The target, dUTP diphosphatase: MKKIDYTLLDGQTYQLEFKGGYGHSVGIDVALAEDVELHYGEFKICSLGFTMKVPDGYKADLRPRSSTFKTWGVIQANHLGLFEPSYSSTQDCWAIPLFRPLDYIALQQLAVGDKSILDDVLVIPKGTRIGQIEIFKAQDEIELNCMSNEEYQKKYPNVRGGFGSTGTK

The starting binder, a nanobody numbered sequentially along its chain: DVQLVESGGGVVQPGGSLRLSCVASGYTFGILVVGWYRQAPGKEREKVAHIIYSGKTRYADSAKGRFTISRDESKNTVYLQMNSLRPEDTAAYYCRALRHPERLTYWGQGTLVTVSS

Predicted starting complex, target first:
Amino acid sequence: MKKIDYTLLDGQTYQLEFKGGYGHSVGIDVALAEDVELHYGEFKICSLGFTMKVPDGYKADLRPRSSTFKTWGVIQANHLGLFEPSYSSTQDCWAIPLFRPLDYIALQQLAVGDKSILDDVLVIPKGTRIGQIEIFKAQDEIELNCMSNEEYQKKYPNVRGGFGSTGTK
Amino acid sequence: DVQLVESGGGVVQPGGSLRLSCVASGYTFGILVVGWYRQAPGKEREKVAHIIYSGKTRYADSAKGRFTISRDESKNTVYLQMNSLRPEDTAAYYCRALRHPERLTYWGQGTLVTVSS
Repeated sequence: MKKIDYTLLDGQTYQLEFKGGYGHSVGIDVALAEDVELHYGEFKICSLGFTMKVPDGYKADLRPRSSTFKTWGVIQANHLGLFEPSYSSTQDCWAIPLFRPLDYIALQQLAVGDKSILDDVLVIPKGTRIGQIEIFKAQDEIELNCMSNEEYQKKYPNVRGGFGSTGTK
Repeated sequence: DVQLVESGGGVVQPGGSLRLSCVASGYTFGILVVGWYRQAPGKEREKVAHIIYSGKTRYADSAKGRFTISRDESKNTVYLQMNSLRPEDTAAYYCRALRHPERLTYWGQGTLVTVSS
């Protein structure tokens, strides 16, 4: 079993847990280190209150939980966070970028003429499990070789065809 | 479900004071922010102040220094203390809450404040 070291930062007390096994989540839940306040259209990089030494040859992905948008109306602004072994010092606090888009609640209120809905503030409490991380073995070292288009066409002449109903040869 | 009922409005002279109350009833778990809004005749509704579950408050520029938002958790009540009232503060005042995780919005029926000599 691979051991992965982490430490809590800025006085945080929550623990990362990975239960694993049949019937359990495949990710490690991560929580907000402080209250987050967002107006519509606002973006913030929100502390998760820890740093982790991802082992060499591995990477971590940070993604939202399935309920993040349904519950809070926010999206992870970078879609997926990539954490590499080098981002592991006590100065390298892991964080999640959150964006509050205009949603159906705001659109309904605007439709009935209530523009004051845009002054609404969303509060996501400290300790909310807002995302999850998974640890993966990184890809092997590769060398990218840029060929001339002509040489590439000679080596790989077969056309697969495009996406769509008329994309085949 | 959640119901919000405002009270405390009335007629007051310029320079006077009023305290508005917003009483929440029903299933109030998950309400993390309560705000006061106002709408003067012919104007759009505007936010006046809000208070979050931790007790932190924020005020619109027009309210700073004159209005104070507070809450009494034991009574499920949020207050707006309005001091040094001006004719421009004449409006219907509404409280608003958003309940999580359903993200449902609740408004009260409003209470009228009239500031005139």

The site ran from the target's acidic Asp35 and Glu37, across a largely hydrophobic stretch from Val121 to Pro125, to helical Thr71 and Trp72. The binder's CDR2 faced the acidic side, CDR3 reached Trp72, Asp103 and Asp120, and the framework lay against Lys115, Ser116 and Asp119. All structures and binding outcomes here were predicted, and none was measured. The starting binder served as the reference until a design improved on it.

The first design carried Tyr53His in CDR2, where tyrosine hydrogen-bonded to the target's Asp35 and rested against Val123 and Pro125. The predicted binding outlook was negative. Histidine kept the hydrogen bond but lost Val123, and the binder's Arg103 slipped from the target's Lys70, Thr71 and Trp72. The smaller ring probably covered the hydrophobic surface less well.

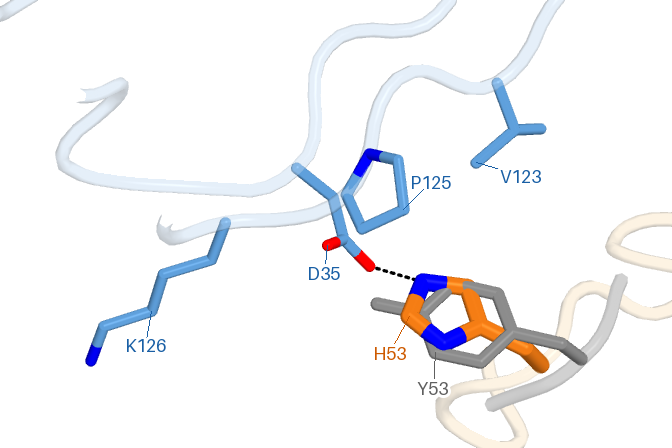
Tyr53His beside target Asp35, Val123 and Pro125, with the old side chain gray, the new one orange and target residues blue. Dashes in these pictures mark polar contacts in a single prediction; a bond that most other predictions lack is treated as absent in the text.

Next came His100Gln with Thr105Ser in CDR3. Histidine had bonded to the backbone of the target's Thr71 and leaned on Trp72, while threonine only grazed Ile105. As I read the prediction, the pair was a gain for binding, and it became the reference. Gln100 hydrogen-bonded to the backbone of the target's Val121 and Val123 and touched Leu122, while Ser105 made no lasting contact. The binder's Tyr37 and Leu98 also engaged target Asp120, and Pro101 reached Trp72 as Leu32 and Arg103 left it. An amide suits exposed backbone, which may explain the gain, though neither swap was tested alone.

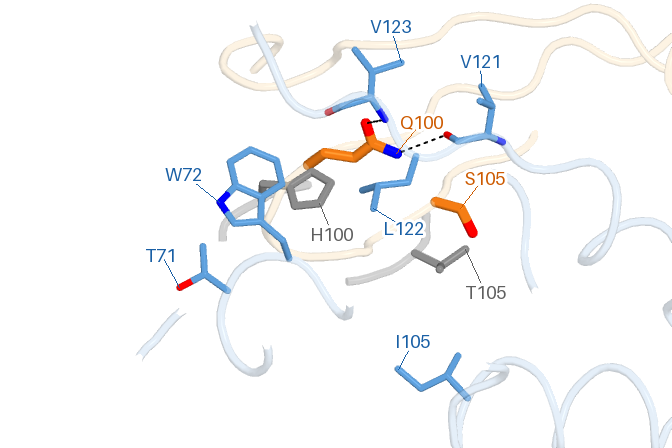
His100Gln and Thr105Ser with target Thr71, Trp72, Ile105 and Val121 to Val123.

Ser54Arg replaced a CDR2 serine that just brushed the target's Asp35. After the swap, predicted affinity was about the same, and the reference stood. Arginine formed a salt bridge with Asp35, but the cost of desolvating and ordering a long side chain may have cancelled the benefit.

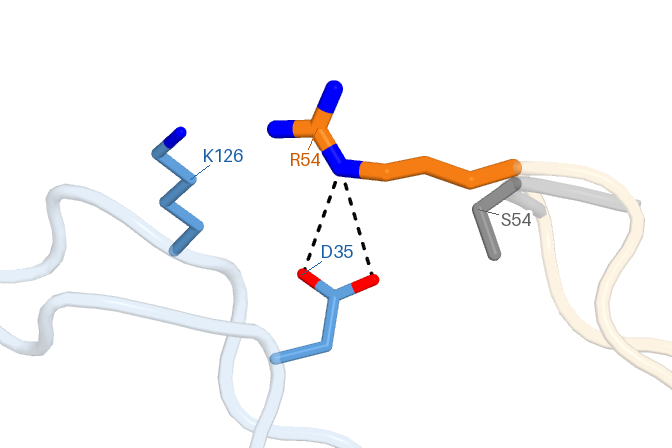
Ser54Arg near target Asp35 and Lys126.

Tyr53Lys removed the ring that met the target's Asp35, Val123 and Pro125. This variant lost predicted affinity. Lysine found no stable partner despite the nearby acid, and the target's Ser116 traded contact with binder Tyr37 for a hydrogen bond from Arg96. Charge was apparently no substitute for a broad aromatic face.

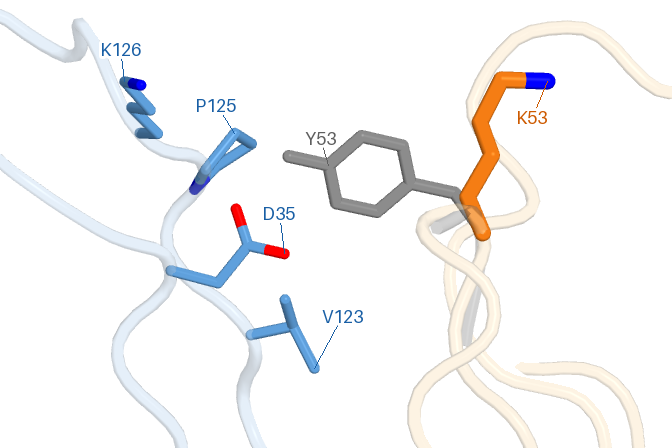
Tyr53Lys with target Asp35, Val123 and Pro125.

Arg96Lys changed the CDR3 residue that lay against the target's Asp120 and formed a salt bridge with it. The computed binding outlook was positive, and this design became the reference. Lysine made the same contacts, so they did not explain the gain. Its more compact charged group may simply have fitted better.

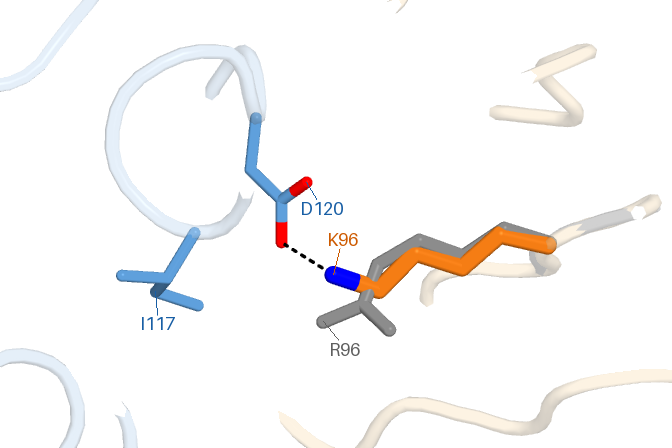
Arg96Lys beside target Ile117 and Asp120.

Lys96Arg with Gln100Phe altered the partner of the target's Asp120 and the amide that held the Val121 and Val123 backbone. To my eye, the prediction showed a large loss for binding. Arg96 bridged target Asp114 and Asp120, and Phe100 touched Trp72 and Leu122, but the backbone bonds were gone, since phenylalanine's side chain cannot make them. The binder's Lys47 also lost a backbone bond to Asp119, and Tyr53 left Pro125. Both swaps probably contributed, as arginine had already fared worse than lysine.

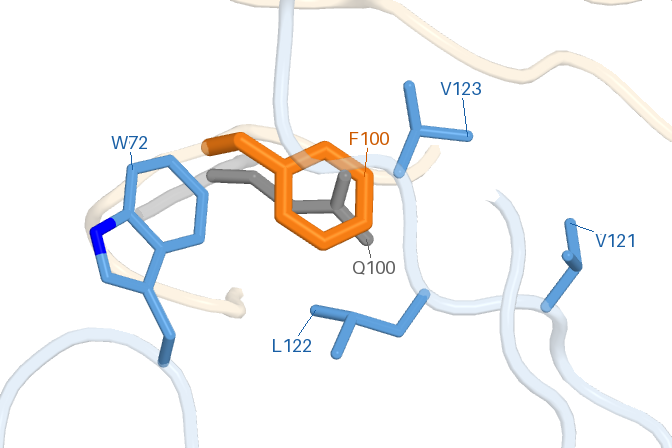
Gln100Phe among target Trp72, Val121, Leu122 and Val123.

Arg58Ser in CDR2 came with Arg103Asn in CDR3. Arg58 had formed a salt bridge with the target's Glu37, while Arg103 paired with target Asp103, bonded to the Lys70 backbone and touched Ile105. After these swaps, predicted affinity was higher, giving a new reference. Ser58 had no lasting partner, but Asn103 hydrogen-bonded to the target's Tyr40 and Asp103 and stayed against Ile105. In CDR2, His50 and Ile52 engaged Glu37, and Ser54 bonded to Asp35. Shorter side chains perhaps let the binder settle closer, although the credit could not be divided.

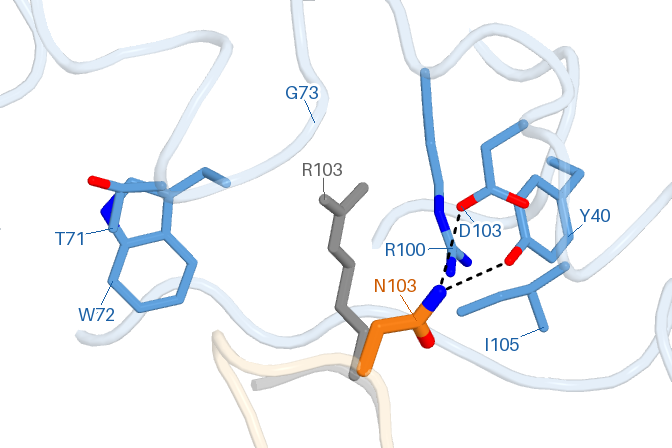
Arg103Asn with target Tyr40, Trp72, Asp103 and Ile105.

Leu98Asp replaced a CDR3 leucine resting against the target's Asp120. The variant lost affinity in the model. The new carboxylate sat close to that of Asp120, which lost its hydrogen bond from binder Tyr37 and its close fit with Lys96. The binder's Lys47 also let go of target His39. Repulsion between like charges was the likely cause.

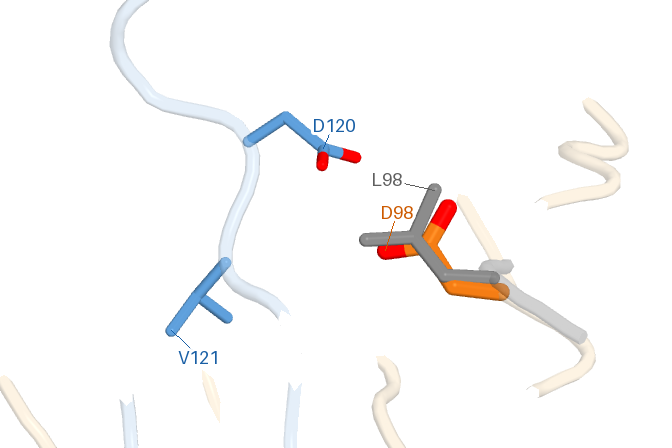
Leu98Asp beside target Asp120 and Val121.

Tyr53Trp with Pro101Val changed the CDR2 ring at the target's Asp35, Val123 and Pro125, and the CDR3 proline nestled against Thr71 and Trp72. The predicted binding outlook was strongly negative. The complex could not be placed reliably, leaving no contacts to interpret. Tryptophan lacks tyrosine's hydroxyl and valine lacks proline's backbone constraint, so either could have been responsible.

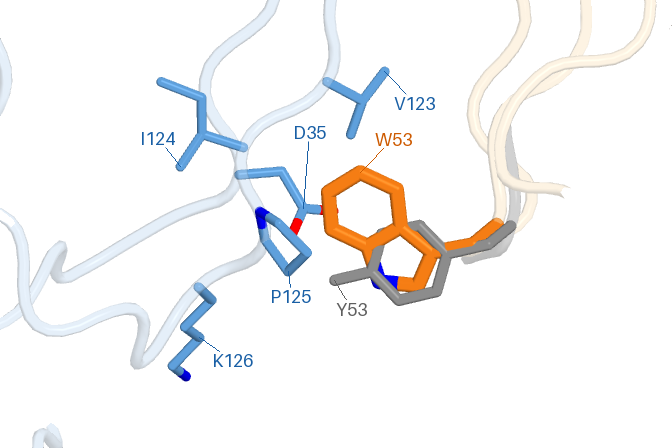
Tyr53Trp laid onto the earlier design's pose, with target Asp35, Val123 and Pro125.

Ile52Lys was paired with Asn103Phe. The CDR2 isoleucine had touched the target's Glu37 and Val123, and the asparagine had hydrogen-bonded to Tyr40 and Asp103. I read the pair as a large predicted loss for binding. No trustworthy arrangement emerged. Charge beside the target's Val123 and a nonpolar ring among polar partners were both plausible mismatches.

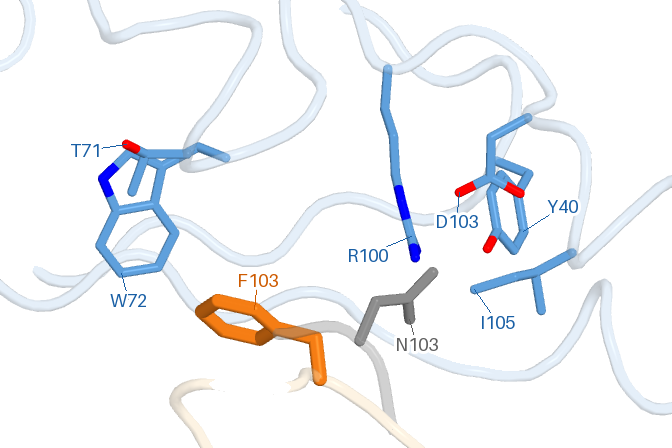
Asn103Phe laid onto the earlier design's pose, with target Tyr40, Asp103 and Ile105.

Pro101Tyr changed only the proline against the target's Thr71 and Trp72. After it, predicted affinity was far lower. The model found no convincing way to seat the binder. Proline probably supplied a compact surface or held CDR3 in shape, and a bulky, less constrained tyrosine would do neither.

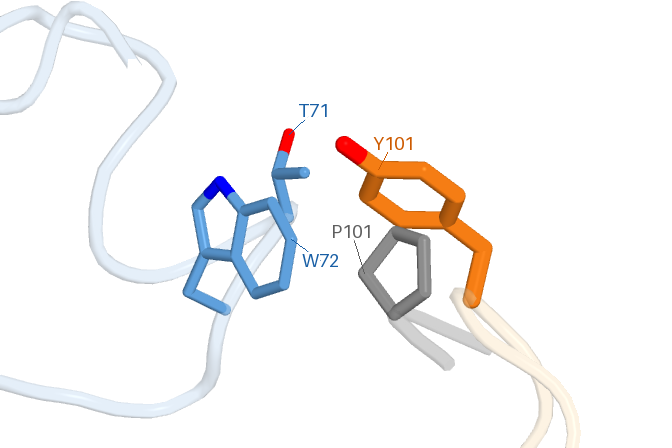
Pro101Tyr laid onto the earlier design's pose, beside target Thr71 and Trp72.

His50Lys came with Pro101Ile. The CDR2 histidine had bonded to the target's Glu37 and touched Val121, and the proline had met Thr71 and Trp72. This variant lost much of its predicted affinity. Its placement was too uncertain to read. Losing proline again was a plausible cause, but lysine might also have failed to fill histidine's mixed polar and hydrophobic role.

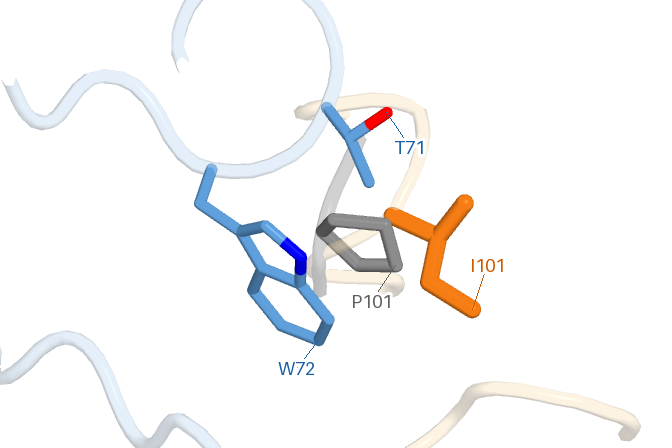
Pro101Ile beside target Thr71 and Trp72.

Ile52Glu with Ser54Phe altered CDR2, where isoleucine lay against the target's Glu37 and Val123 and serine bonded to Asp35. The computed binding outlook was strongly negative. No dependable complex was obtained. Glutamate may have repelled the target's acids, and phenylalanine could not replace serine's hydrogen bond, but their effects were not separated.

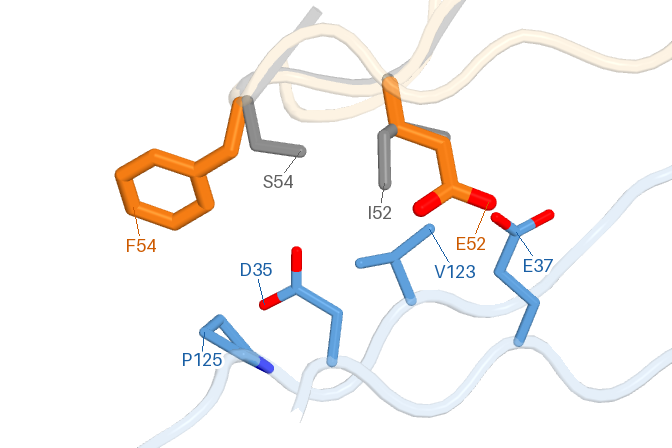
Ile52Glu and Ser54Phe laid onto the earlier design's pose, with target Asp35, Glu37 and Val123.

Lys96Ala trimmed away the side chain that formed a salt bridge with the target's Asp120. As I saw it, this was a large loss for predicted binding. The binder no longer had a well-defined position. Because the swap stood alone, it suggested that a long, positive partner for Asp120 was central to the interface.

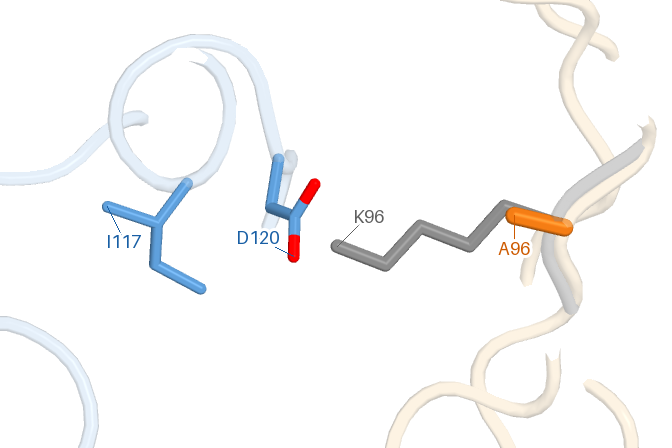
Lys96Ala laid onto the earlier design's pose, near target Ile117 and Asp120.

Lys96Arg with Leu98Asp changed the CDR3 residues lying against the target's Asp120. After these swaps, modelled affinity was far lower. Arg96 kept the salt bridge without the close packing, and Asp98 only skimmed target Val121. The binder's Tyr37 lost Asp120 and Ser116, and Arg45 lost Ser116 too. Each substituted residue had been unfavorable separately, and their costs seemed to accumulate.

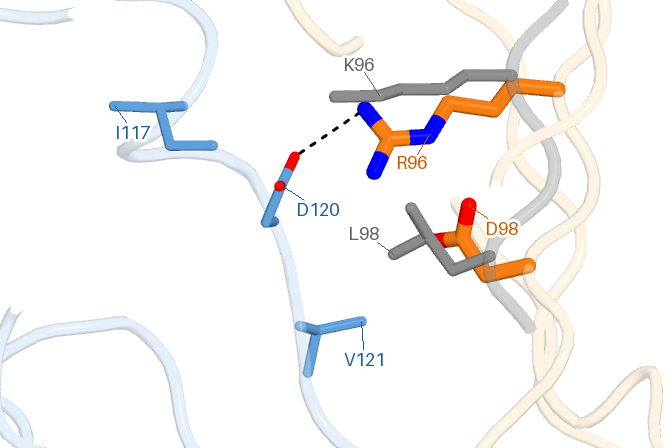
Lys96Arg and Leu98Asp with target Ile117, Asp120 and Val121.

Tyr53Lys with Pro101Phe replaced the tyrosine at the target's Asp35, Val123 and Pro125 and the proline at Thr71 and Trp72. The variant lost predicted affinity by a wide margin. No credible binding arrangement was found. Lysine at 53 and an aromatic at 101 had each been costly before, so both probably mattered.

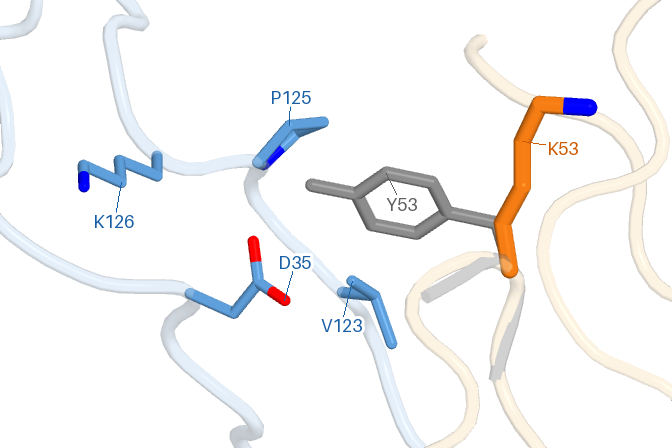
Tyr53Lys laid onto the earlier design's pose, with target Asp35, Val123 and Pro125.

The best design overall carried Arg58Ser, Arg96Lys, His100Gln, Arg103Asn and Thr105Ser. It was predicted to bind far better than the starting nanobody, with a confidently modelled interface.

Its sequence: DVQLVESGGGVVQPGGSLRLSCVASGYTFGILVVGWYRQAPGKEREKVAHIIYSGKTSYADSAKGRFTISRDESKNTVYLQMNSLRPEDTAAYYCKALRQPENLSYWGQGTLVTVSS

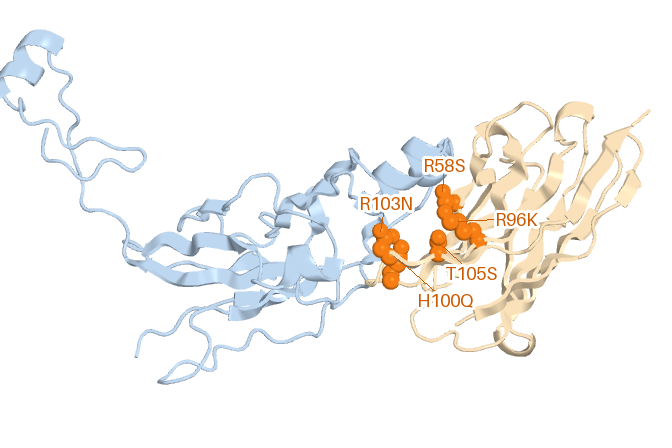
The final complex, with the target pale blue, the binder pale orange and side chains that differ from the start as orange spheres.

The predictions favored surrounding the target's Asp120 with lysine at binder position 96, leucine at 98 and a hydrogen bond from framework Tyr37. They favored tyrosine at 53, spanning target Asp35, Val123 and Pro125, and proline at 101 against Thr71 and Trp72. On evidence from paired swaps only, they also favored glutamine at 100 for the target's Val121 and Val123 backbone, asparagine at 103 for Tyr40 and Asp103, and keeping His50 and Ile52 beside Glu37 and the valines.

The clearest things to avoid were an acid at binder position 98, alanine or arginine at 96, histidine or lysine at 53, and tyrosine at 101, where every other replacement also appeared in a much poorer design. Adding a salt bridge from 54 brought no predicted benefit, and the best design did without those from 58 and 103. Beyond the charge pair at Asp120, the predictions favored close fit and well-placed hydrogen bonds over extra positive charge.